The target is 7,8-dihydroneopterin aldolase: MASPSTSHMDIPKGDKLVLRGLKFHGYHGVKPEETKLGQKFLVDVDAWMDLRPAGKSDCLSDTLSYTDIYRIVKEIVEGPPRKLLENVAELIASTTLNRYPQVSAVRVQVGKPHVAVQGPVDYLGVEIIRHRNLDV

The starting design is a 93-residue minibinder: GLAMKNYRLRKARQLYRQYLRLYALAKKIVDKLSEADIQKVVGYYLAYDKYSDAYVDLVNDDNADEDAIKYNFDQAEKALNKMQAFLEKKAAE

Computed backbone of the complex, before any changes:
């Protein structure tokens, strides 16, 4: 039997909505330059929900628009500053779950760009996964 | 074609590297910038970010208007050049 902590760490399975490469300017952090100048934050979101009804019906009412999740991310990243990326990611996940009952789990990755000019590393950040009714 | 697309994306990366250098300069002198100075620097960054994102989106759109591609690149570059001039002036004061 999986314990609650083990279930919390499990990768969600099944259908999901996928948002990649969301970018917004925000003032999150604790360093003076972060809180004064701000920076671009990079966000990815996976939202698990059953996509079979919309796939069969071709009806918008049977799915969740990616613009709805985009708006949540924008509101939080561009909204009141937070000290930790963990808090930003938590707010995105919890707001998505609270607002959209059809979403069973959310993965959120929040990062900020490296200052270095070297090409392959685009961010340093956090990734969280939250399950409906399992994150007590 | 592909060669022109790759050239244009390289131009965007060049602007991004300029932005990174300017952000590092702003970070170095942030405690000497007034609140009005900071708002001006952020304004230039937001303009750069808006036009640079639009430029990349247009470069990746096979049906994009060539004048729109040029306009957005020129505006992104203009914003960074203004940011640079402003920051260099403040650094020298």

The site spans a target helix bearing E33, K36 and L37, strands bearing H25 and K40, and a loop around V117. From the binder's first helix, Y23, A26 and V30 lie against target L37, and Y23 also hydrogen-bonds to the backbone of target G38. The binder's second helix covers L37 too and reaches the strands.

All structures here are computed, and the effect of each substitution is inferred from those predictions rather than measured. Each candidate is built on the template, meaning the best design so far, and compared with it. Substitutions always refer to the binder.

## Candidate 1: L20E and D49F

In the first helix, L20 rests on target V117; in the second, D49 forms a salt bridge with target K40. Combining L20E with D49F is likely a setback, so the template stays. The variant cannot be placed reliably on the target. Putting a charge beside a valine and removing a lysine's partner could each hurt.

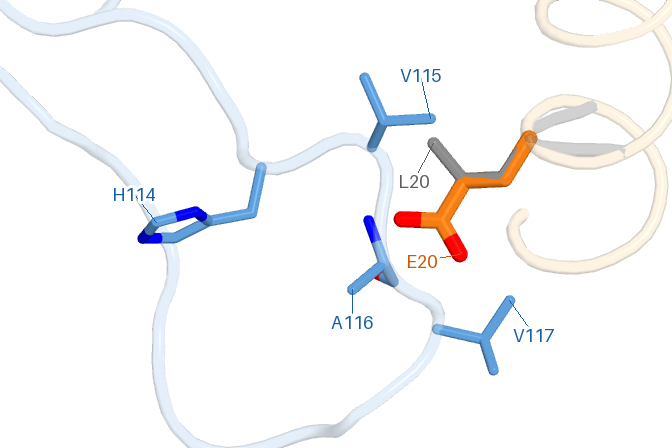
L20E is laid onto the earlier design's pose near target H114, V115, A116 and V117, with the old side chain gray, the new one orange and target residues blue. Only one of the repeated predictions is pictured each time, with dashes for its possible hydrogen bonds; a bond that most other predictions lack is treated as absent in the text.

## Candidate 2: V30A and Y45F

V30 touches target K36 and L37, while Y45, in the second helix, meets target H25. The predicted interaction between the target and the V30A/Y45F variant suffers, and neither substitution is kept. No dependable pose emerges. Alanine may be too short to reach the target helix, but the loss of the tyrosine hydroxyl could also contribute.

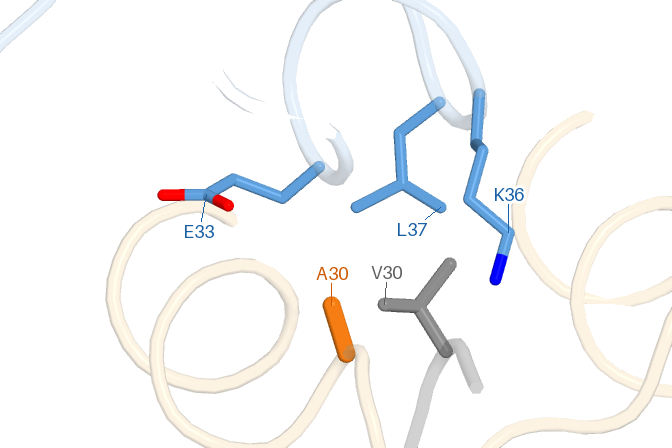
V30A is shown with target E33, K36 and L37.

## Candidate 3: R13K

R13, in the first helix, has no stable contact with the target. Adding R13K should make predicted binding no different, so arginine stays. Lysine finds no partner either, and swapping one unengaged positive side chain for another presumably changes little.

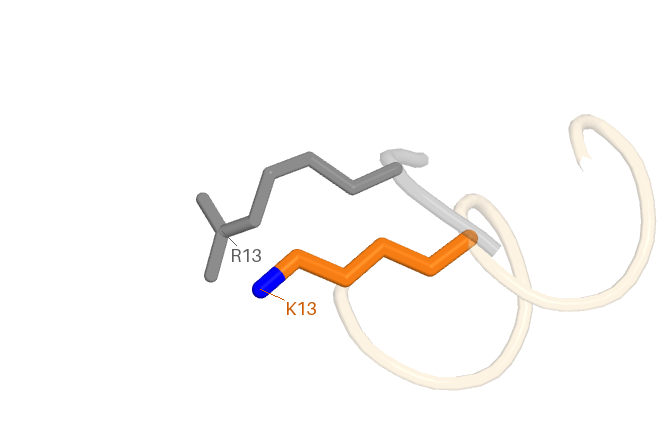
R13K is shown with no target residue close enough to draw.

## Candidate 4: R17P

One turn along, R17 also lacks a lasting target contact. The binder carrying R17P roughly matches the template in modelled binding and is set aside. Proline makes no steady contact either. It usually disrupts helices, so this tolerance should not be generalized.

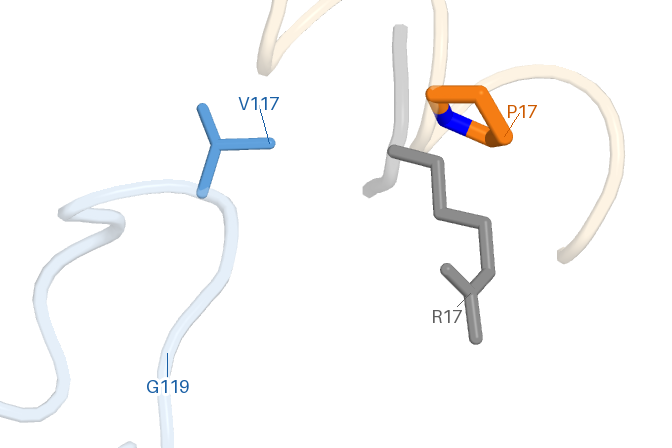
R17P appears near target V117 and G119.

## Candidate 5: D31G

D31, late in the first helix, forms a salt bridge with target K36. The model suggests that D31G does not appreciably affect recognition, and the template stands. Glycine loses the bridge, but the binder shifts, bringing its Y16 against target V115 and pairing its D53 with target K40. These gains may offset the loss.

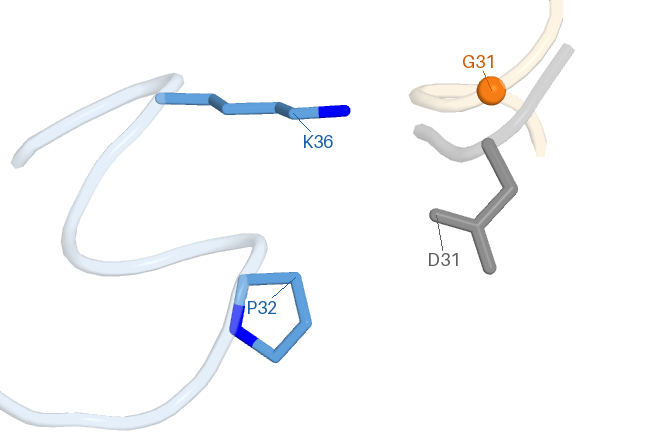
D31G is drawn with target P32 and K36.

## Candidate 6: K27Y

K27, in the first helix, lies against target E33 and pairs with its charge. The predicted affinity of the K27Y variant comes out about even, so lysine remains. Tyrosine covers target P32 and E33 without a salt bridge. Binder Y16, Y23 and D53 gain contacts, while V30 loses target L37, a trade that seems to balance.

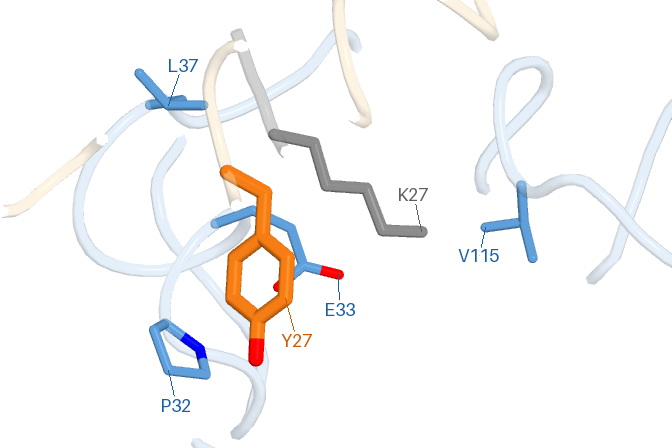
K27Y is shown among target P32, E33, L37 and V115.

## Candidate 7: V30L

V30 faces K36 and L37 on the target helix. V30L is likely an improvement, and it becomes the template. Leucine keeps both contacts and extends to target P32 and E33, while binder D53 gains a salt bridge with target K40. The longer hydrophobic side chain probably fills this space better, and leucine also favors helices more than valine does. A preference for size would fit the setback of the pair containing V30A.

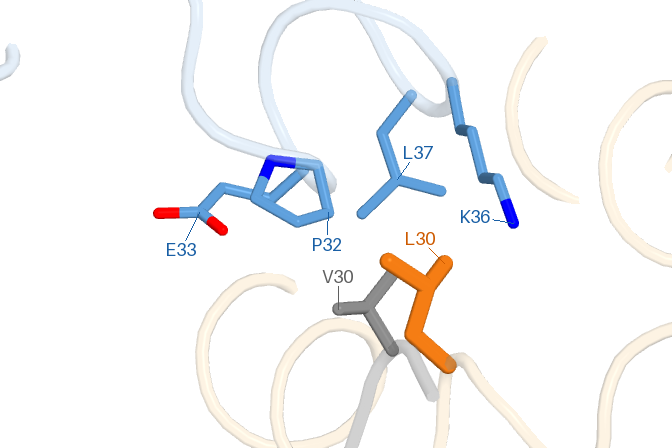
V30L faces target P32, E33, K36 and L37.

## Candidate 8: I38D

I38, in the second helix, leans on target K36. The computed interaction between the target and the I38D variant is essentially unaffected, and isoleucine stays. Aspartate forms a salt bridge with K36 and touches target L37, and the backbone of binder L33 hydrogen-bonds to K36. Binder Y23 loses its packing against L37, however, which may cancel the benefit.

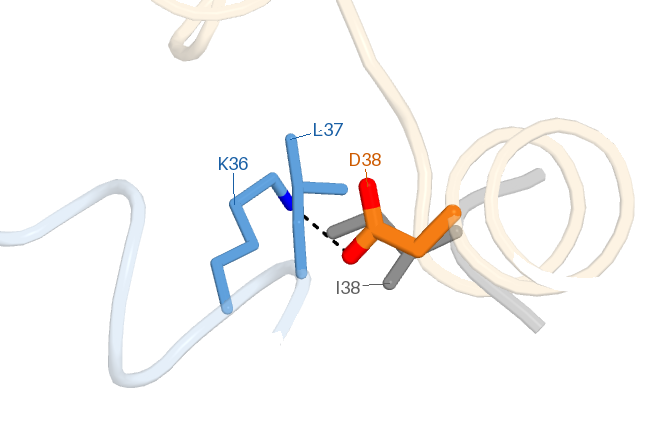
I38D sits beside target K36 and L37.

## Candidate 9: K27N and I38Q

K27 pairs with target E33, and I38 touches target K36. Adding K27N and I38Q is expected to make binding much weaker, so both are dropped. The pose is too uncertain for contacts to explain why. Neither amide can form a salt bridge, but K27Y and I38D were each tolerated, so neither original side chain looks essential and the blame cannot be assigned.

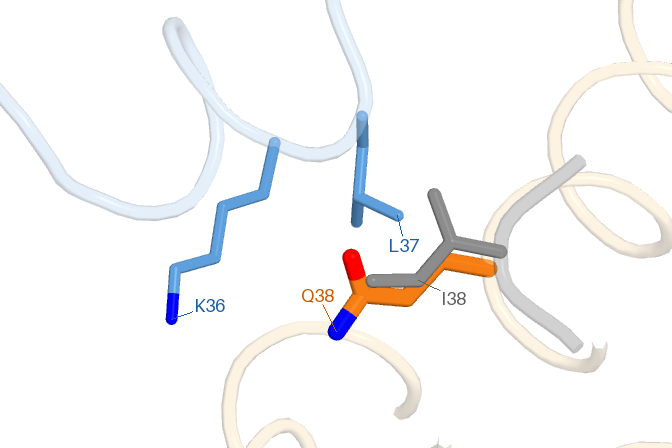
I38Q is drawn with target K36 and L37.

## Candidate 10: L20R

In this template, L20 contacts H114 and V117 of the target loop. The binder carrying L20R is about level with the template in predicted binding, so leucine is retained. Arginine holds no steady contact, suggesting that leucine's packing contributes little. The first candidate's setback may therefore stem from the negative charge at position 20 or from D49F.

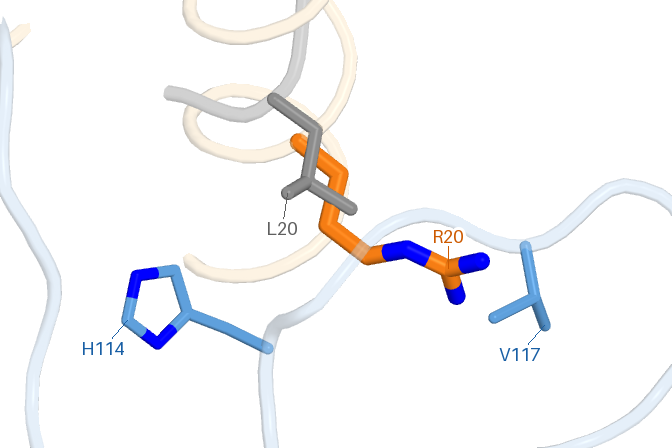
L20R appears near target H114 and V117.

## Candidate 11: Y16Q and K27A

Y16, in the first helix, rests on target H114, and K27 bridges to target E33. The model suggests that Y16Q with K27A enhances recognition, and both enter the template. Glutamine stays against H114 and hydrogen-bonds to it and to the backbone of target P113. Alanine still touches E33, whose backbone gains a hydrogen bond with binder Y23. Binder Y45 and D49 also settle against target H114 and K40, respectively. The amide may suit the loop's polar groups while alanine allows a closer approach, but neither substitution is tested alone.

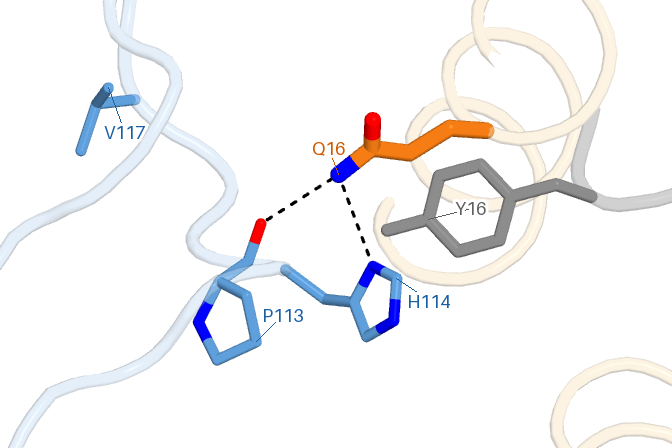
Y16Q is shown with target P113, H114 and V117.

## Candidate 12: Y45I

Y45 now lies against target H25 and H114. The predicted affinity of the Y45I variant comes out far ahead, making it the template. Isoleucine only grazes target H25 and L37. The binder shifts and its D53 meets target K23, while its Q16 loses a hydrogen bond to target H114 and its Y19 loses contact with that histidine. Removing the bulky ring may let the helices seat better, though the contacts alone do not explain so large a gain.

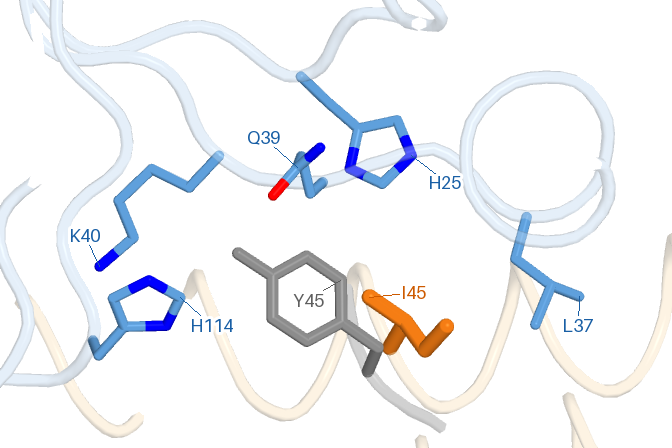
Y45I is drawn among target H25, L37, Q39, K40 and H114.

## Candidate 13: R13K

R13 now reaches the target loop, touching V117 and hydrogen-bonding to Q118. On this template, R13K is likely a wash and is not adopted. Lysine exchanges those contacts for a salt bridge with target D122, and binder Q16 and Y19 regain contacts around target H114. The two arrangements appear comparably favorable.

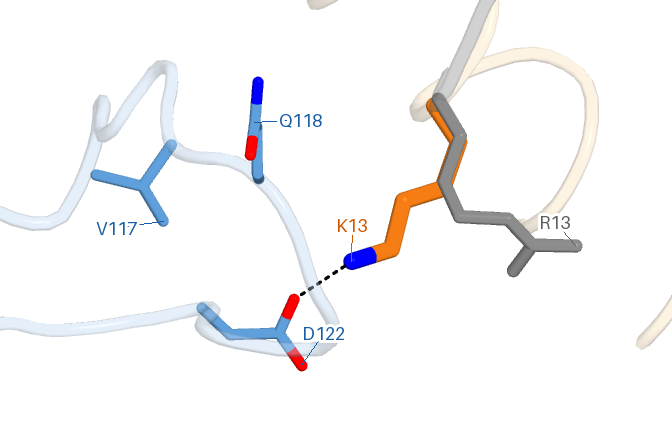
R13K is shown near target V117, Q118 and D122.

## Candidate 14: D53E

D53, in the second helix, touches target K23 and forms a salt bridge with target K40. The modelled interaction with the D53E variant suffers, so aspartate stays. Glutamate keeps the bridge but loses K23. Because the charge is unchanged, its extra length is the probable cause.

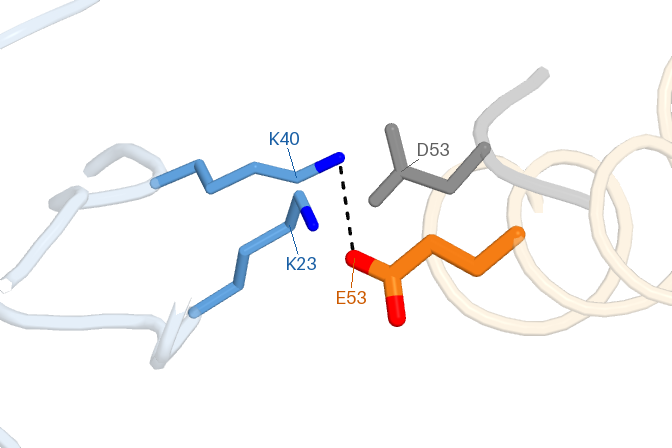
D53E is drawn with target K23 and K40.

## Candidate 15: L46M

L46, in the second helix, lies against target H25. Adding L46M should leave predicted binding much the same, and the template is unchanged. Methionine keeps that contact, and binder L30 picks up target L37. Either hydrophobic side chain seems able to cover the histidine.

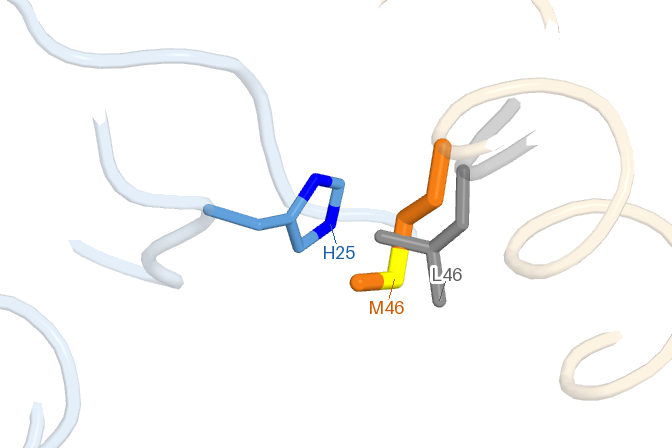
L46M sits beside target H25.

## Candidate 16: N6R

N6, early in the first helix, only brushes target Q118. The binder carrying N6R roughly matches the template in computed binding and is not kept. Binder Q16 and Y19 regain contacts with target H114, but arginine finds no steady partner, probably because it sits at the fringe of the interface.

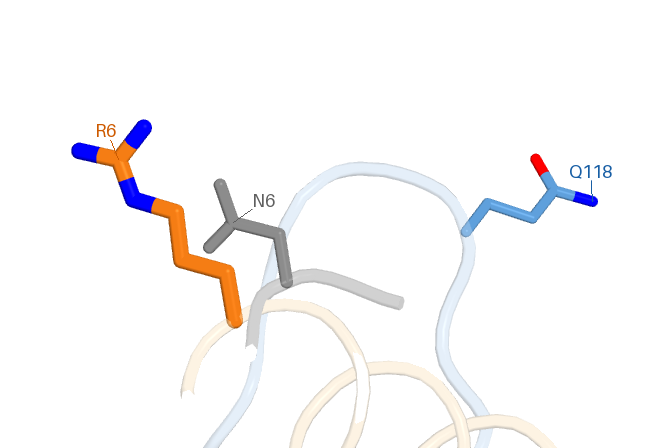
N6R appears near target Q118.

## The resulting design

The best design is candidate 12, which carries Y16Q, K27A, V30L and Y45I: GLAMKNYRLRKARQLQRQYLRLYALAAKILDKLSEADIQKVVGYILAYDKYSDAYVDLVNDDNADEDAIKYNFDQAEKALNKMQAFLEKKAAE

Its interface is confidently modelled, and its predicted binding is far better than that of the starting design.

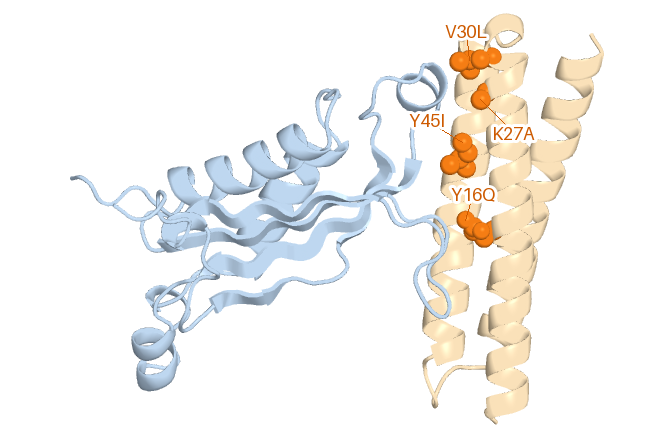
The whole complex shows the target in pale blue and the binder in pale orange, with side chains that differ from the start as orange spheres.

At the target helix, the predictions favor hydrophobic cover. Binder Y23, V41 and V42 surround target L37, with Y23 also hydrogen-bonding to the backbone of target E33 and G38. Leucine is preferred to valine at binder position 30, against target P32 and K36. Binder position 38 accepts isoleucine or aspartate, and the salt bridges from positions 27 and 31 appear dispensable.

At the target loop, the predictions favor glutamine at binder position 16, beside target H114, at least when paired with alanine at 27. Position 13 takes arginine or lysine. Over the target strands, they favor isoleucine over tyrosine at binder position 45, leucine or methionine at 46 against target H25, and a short acid at 53 reaching target K23 and K40, with binder D49 also against K40.

They argue against lengthening D53 to glutamate, and against the pairs L20E/D49F, V30A/Y45F and especially K27N/I38Q, although the share of each substitution within those pairs is unresolved.